# Fitting a nanobody to a CENP-V/GFA domain protein

The surface this nanobody covers is a patch of strands, flanking loops and a bit of helix on a CENP-V/GFA domain-containing protein from Gammaproteobacteria. It mixes aromatic and aliphatic side chains with a few charged ones.

Target: MKGQCHCGNVKLEIPEVTETGTSCNCSVCSRYGAIWGYFTKADVTLTIGDGGLSSYCYGDKSISFNFCKVCGGLTHYSSTTHGAGERLAVNYRMFGPDVLEQIRIRHFDGAATWKYLD

Starting nanobody: QVQLQESGGGVVGPGGSLRLACAFSGRGFEYYDMAWFRQTPGEERDFVAAISPSGDTTSYGDFVEGRFTITRDNAKNTVNLQMNFLKPEDTADYYCAAKSASLPDPAEIYWGQGTQVTVSS

Backbone model:
Amino acid sequence: MKGQCHCGNVKLEIPEVTETGTSCNCSVCSRYGAIWGYFTKADVTLTIGDGGLSSYCYGDKSISFNFCKVCGGLTHYSSTTHGAGERLAVNYRMFGPDVLEQIRIRHFDGAATWKYLD
Amino acid sequence: QVQLQESGGGVVGPGGSLRLACAFSGRGFEYYDMAWFRQTPGEERDFVAAISPSGDTTSYGDFVEGRFTITRDNAKNTVNLQMNFLKPEDTADYYCAAKSASLPDPAEIYWGQGTQVTVSS
């Protein structure tokens, strides 16, 4: 399954669409409106064009939120060397409305109770 | 690397009080949401309390019913849980937890080793 930012500079390929995606109400995620699909760095093929990425690391800098440097789309986040993890989460909004309609969106209360609300 | 160490657990009679402490080691404590969870054998961890990085926002599980208070001290890198009017059903392992305020993935939460609270009836 393939997705991309609006301008096509950043392309993502995942092995399959997950049954669920995550909407988190934490301060960063609520501002960007991302719908996360959780994968590993080995699962996802990233193609980054000449425009490059812009990155935002917050807090302990264990994860990096990545944006297309040309159009500004939030495409994915990944573990940094501080996080020591293999996580790569794609933003399902990069895969279009048809994919978003197929997945069950779960709401994670990251801001208060740290639980899924369903 | 973030590390969390709980202390202050023990045995107390019904109606008693305990004060749990959590020491945070690592970078950037002031950017973490901090929380307490509890667990009894064979059950999932249950949310007790959480506190925002600034300390201005707190939340509690419904079973707390105003009996517990979470606080933090960003100068000392500590979080405390004051537990009052303890009941036998409060008996559990209590875990300190930390996550980045922006983290959307529950698998990326740091956990302590736990401290046992026993309320004997």

All structures and binding changes here are computed predictions, not measurements. Residues are numbered sequentially along each chain, not by an antibody scheme. Each round edits the best design so far, beginning with a nanobody that has no reliable docked position.

## Round 1

With K99->R and L103->S in CDR3, the nanobody is predicted to bind much more tightly. A definite pose appears: R99 lies against target G110 and W114 and hydrogen-bonds to the G110 backbone, while S103 rests on target I63. The smaller serine may let the loop settle, but the two effects cannot be separated. Both edits are kept.

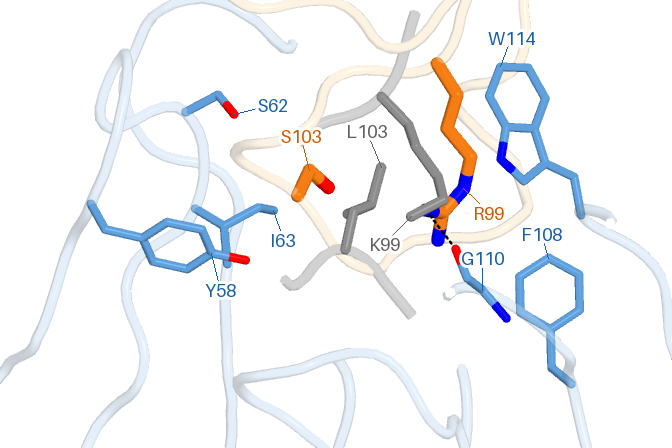
K99->R and L103->S near target I63, G110 and W114, with old side chains gray, new ones orange and target residues blue. The close-ups each come from a single predicted structure, whose polar contacts are dashed; the text counts only contacts that most of the models share.

## Round 2

S100->R, A101->V and E108->D, all in CDR3, raise predicted affinity. The old serine only grazed target D60 and S62; R100 forms a salt bridge with the first and a hydrogen bond with the second. V101 packs on target Y58, which alanine hardly reached, and D108 trades a faint contact with target S79 for one with I63.

Charge pairing and extra nonpolar surface plausibly outweigh two losses: binder S102's hydrogen bond to the target D60 backbone, and binder D105's packing on target R87. All three edits carry forward.

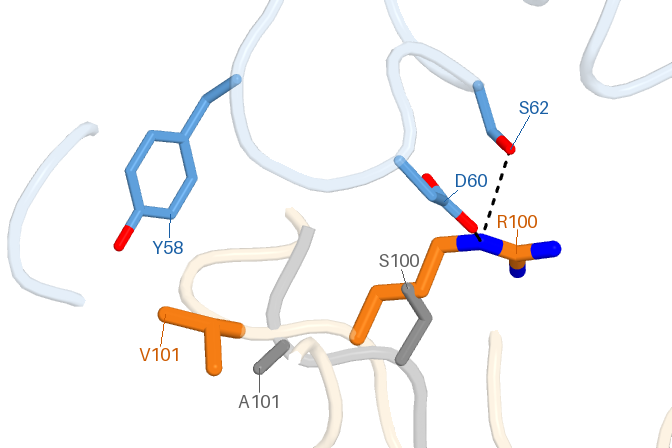
S100->R and A101->V beside target Y58, D60 and S62.

## Round 3

Y32->K in CDR1, S59->T in CDR2 and S102->F in CDR3 are strongly disfavored by the calculation. The first two positions are marginal to the interface. F102 leaves serine's place against target C26 and V28 for Y58, and the loop's contacts shift. Despite some new packing, binder R100 loses its salt bridge and P104 comes off target I63 and F65. The bulky ring may be responsible. The edits are dropped.

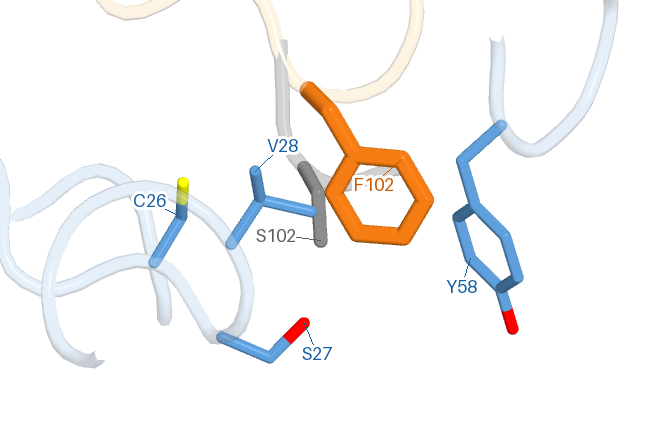
S102->F with target C26, V28 and Y58.

## Round 4

Predicted affinity falls steeply with S102->I, P104->G and P106->G, and no reliable pose remains. In the best design so far, P104 packs on target I63, F65 and Y77, with a backbone hydrogen bond to Y38, while P106 lies against target Y38, F108 and Y116. Glycines would remove that packing and loosen CDR3.

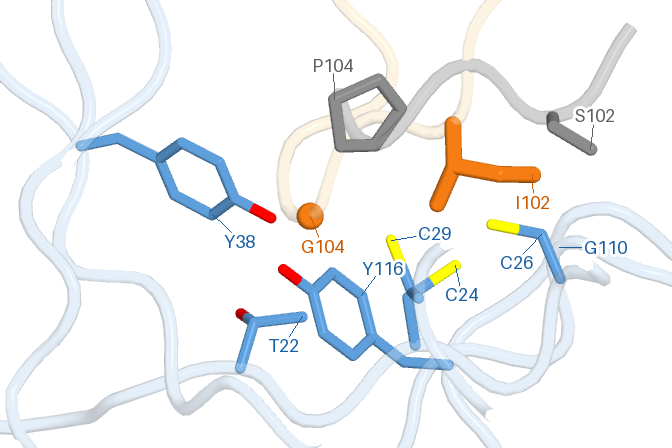
S102->I and P104->G, laid onto the earlier pose, near target C24, C26, C29 and Y38.

## Round 5

The variant with S102->Y, D105->E and D108->W is predicted to bind far more weakly. It cannot be placed with confidence. All three CDR3 side chains grow, so crowding is plausible, and the longer glutamate may misalign the salt bridge that D105 makes with target R87.

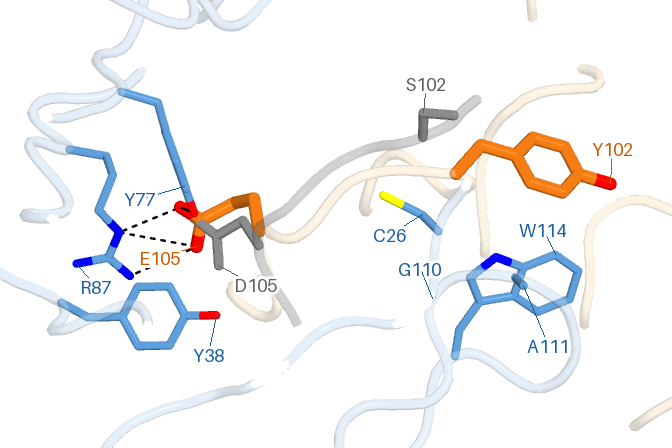
S102->Y and D105->E with target C26, Y38, Y77 and R87.

## Round 6

V101->G, P104->G and P106->G bring a large fall in predicted affinity. The pose is lost again, this time with S102 intact. Valine's packing on target Y58 is also removed, but the edits shared with round 4 point to the proline pair, whose rigid rings suit an aromatic surface.

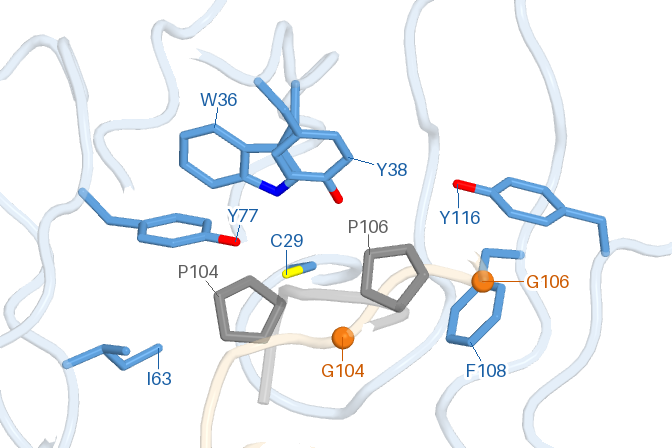
P104->G and P106->G among target Y38, I63, Y77, F108 and Y116.

## Round 7

The calculation heavily disfavors S102->G, D105->N and I109->T. The complex still has a pose, and T109 packs on target W114 as isoleucine did. G102, however, only brushes target Y58 and I63, and neutral N105 lies on target Y38 instead of pairing with R87. Binder D108 takes over that salt bridge, apparently without making up for the losses, which include binder P104's packing on target I63.

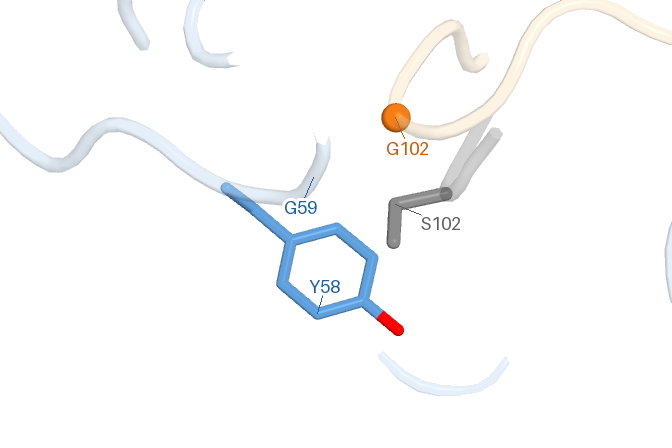
S102->G near target Y58 and G59, with the old binder laid onto the new pose.

## Round 8

A35->I in CDR1, with S102->R and I109->L in CDR3, gives much weaker predicted binding. Binder A35 and I109 both touched target W114, so the edits could disturb that fit, while arginine may be too long for serine's place by target C26 and V28. Without a dependable pose, these remain guesses.

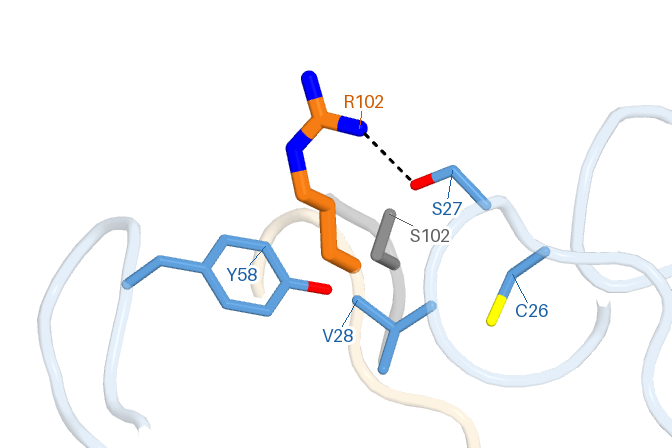
S102->R with target C26, V28 and Y58.

## Round 9

For A35->L and P104->M, predicted affinity drops sharply. No convincing pose survives. Leucine adds bulk beside target W114. Methionine keeps position 104 nonpolar for target I63, F65 and Y77, but lacks proline's compact shape and backbone constraint. Either change could be responsible.

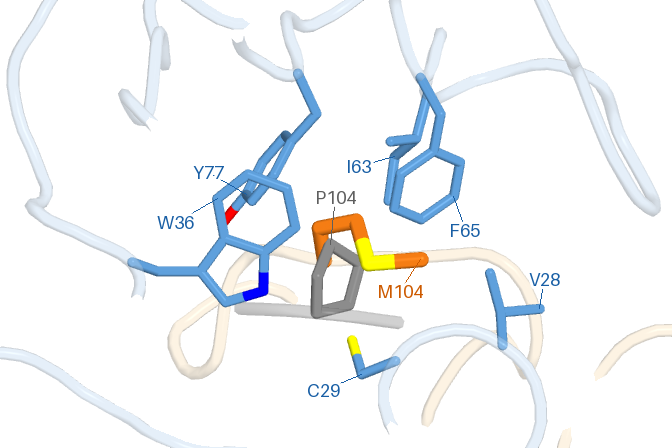
P104->M, laid onto the earlier pose, among target I63, F65 and Y77.

## Round 10

Y31->L, R99->Y and I109->Q are disfavored by a wide margin, leaving no trustworthy pose. In CDR1, Y31 had covered target G59 and D60. R99 had packed on target F108 and W114, and I109 on W114 too. A rigid ring and a polar amide may be poor substitutes around that tryptophan.

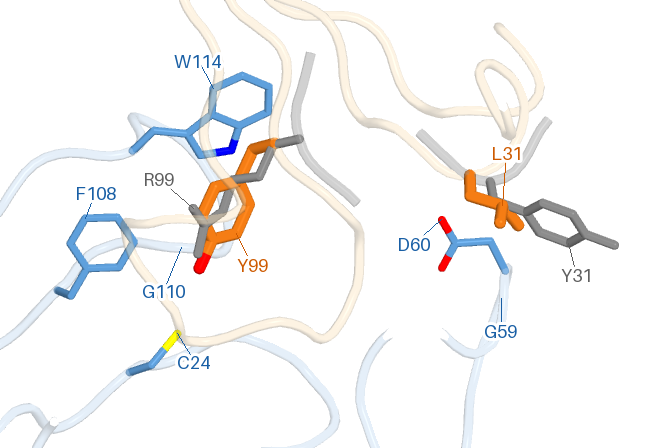
R99->Y and Y31->L with target G59, D60, F108 and W114.

## Round 11

R99->K and D105->S make the nanobody bind far more weakly in the prediction. K99 packs on target G110 and W114 and hydrogen-bonds to the G110 backbone, much as arginine did in round 1. S105 rests on target Y38 with no salt bridge to R87, and binder P104 leaves target I63. That echoes round 7 and suggests the charge at 105 helps seat the loop, although the lysine may contribute to the fall.

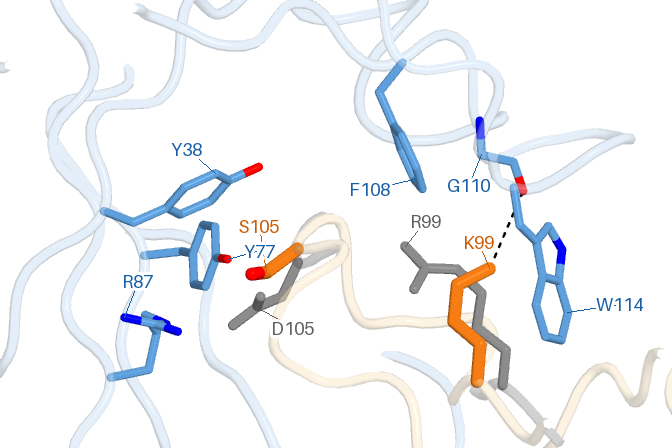
R99->K and D105->S with target Y38, R87, G110 and W114.

## Round 12

With R99->Y, S103->N and P104->N, predicted affinity falls a long way and the pose becomes uncertain. S103 had only skimmed target C24, C26 and I63. Replacing P104 would put a polar amide against target I63, F65 and Y77, probably a poor match, though tyrosine at 99 also appeared in round 10.

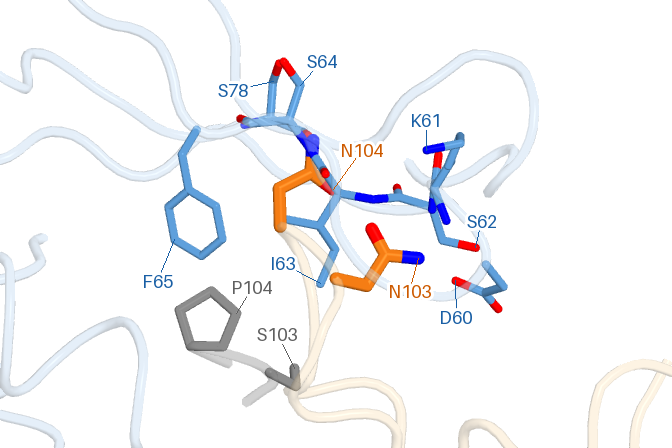
P104->N and S103->N, laid onto the earlier pose, near target S62, I63 and F65.

## Round 13

Y32->L, D33->S and A35->L, all in CDR1, are favored by the calculation. Position 32 makes no lasting contact before or after. S33 gives up aspartate's packing on target W114, and L35 only grazes target A112, T113 and W114, where alanine had packed on W114. Binder F37 and A97 lose that tryptophan too.

The gains are in CDR3: D105 packs on target R87, and P106 gains a backbone hydrogen bond to target W114. The edited residues' own contacts do not explain the improvement, so the effect may be indirect. Leucine is tolerated here, which makes P104->M the likelier problem in round 9. All three edits are retained.

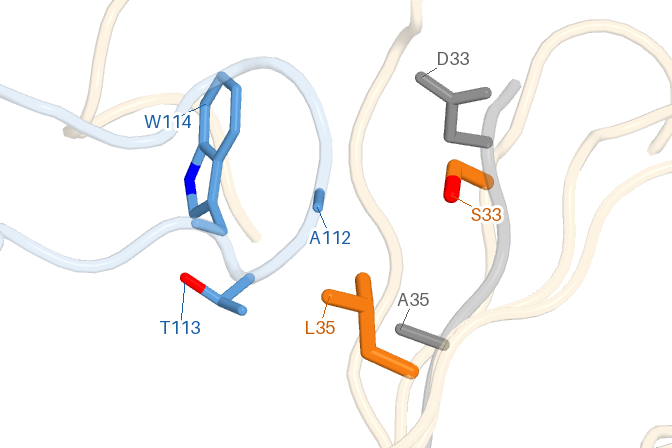
A35->L and D33->S beside target A112, T113 and W114.

## Round 14

S102->R, S103->Y and D105->N lower predicted affinity greatly, and no firm pose remains. In the best design so far, S102 now hydrogen-bonds to target D60 and S62, S103 packs on target I63, and D105 adds a hydrogen bond with target Y77 to its R87 salt bridge. Two bulky side chains and a lost charge probably disrupt this network.

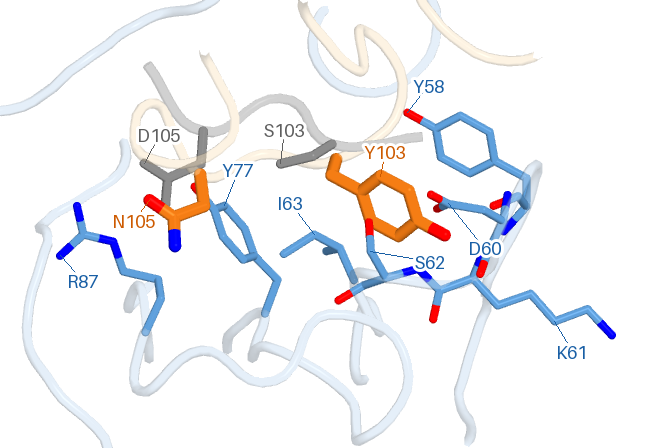
D105->N and S103->Y, laid onto the earlier pose, with target I63, Y77 and R87.

## Round 15

The combination of L35->A, S103->F and P106->G is strongly disfavored, with no credible pose. Alanine at 35 supported a pose earlier, so suspicion falls on CDR3. Phenylalanine may crowd target I63, and glycine removes the ring that sat against target Y38, F108 and Y116.

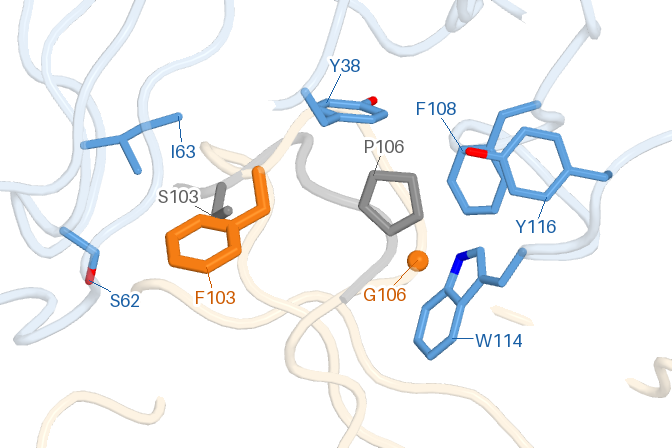
S103->F and P106->G with target Y38, I63, F108 and Y116.

## Round 16

D105->E and P106->R are predicted to weaken binding greatly. The nanobody no longer docks reliably. Glutamate keeps the charge but may overshoot target Y77 and R87, while arginine puts a long, charged chain where proline fitted among aromatic rings.

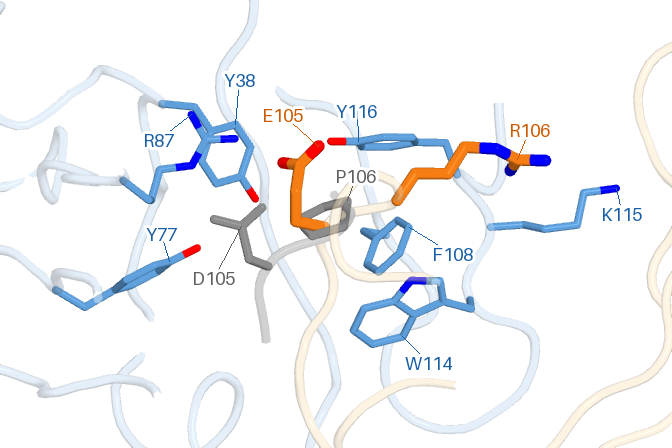
D105->E and P106->R, laid onto the earlier pose, with target Y38, Y77, R87 and F108.

## What this target wants

The best design overall comes from round 13 and combines the edits of rounds 1, 2 and 13. It has a confidently modelled interface and is predicted to bind far more tightly than the start.

Final nanobody: QVQLQESGGGVVGPGGSLRLACAFSGRGFEYLSMLWFRQTPGEERDFVAAISPSGDTTSYGDFVEGRFTITRDNAKNTVNLQMNFLKPEDTADYYCAARRVSSPDPADIYWGQGTQVTVSS

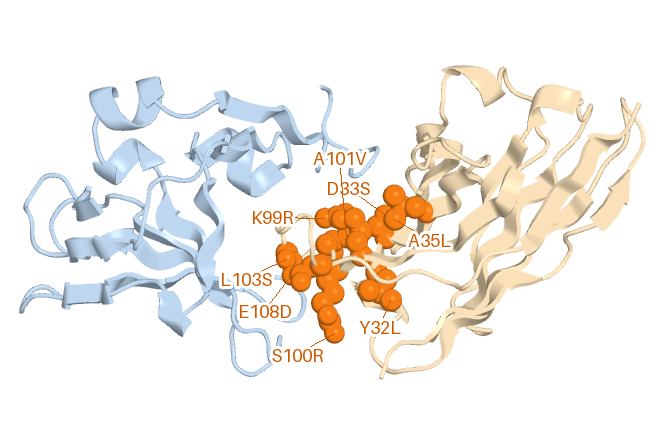
The final complex, with the target pale blue, the binder pale orange and side chains that differ from the start as orange spheres.

The predictions favor an interface carried by CDR3. At its center, compact, rigid P104 fits against target C29, I63, F65 and Y77, and P106 against target Y38, F108 and Y116. Between them, short, acidic D105 engages target Y77 and R87. Binder R100 supplies a positive charge for target D60, V101 a small nonpolar side chain beside target Y58, and R99 and I109 packing surface for target W114. Small, polar serines suit 102 and 103.

Around this core, binder Y31 covers target G59 and D60, and the calculation favors L32, S33 and L35 as a set. In the framework, F37, R45 and D46 meet target K115, and F47 meets target T113, though none was varied.

The predictions argue against replacing either proline, neutralizing or lengthening D105, adding bulk at 102 or 103, or putting glycine at 102. Because every round combines edits, these recurring patterns are firmer than a verdict on any single substitution.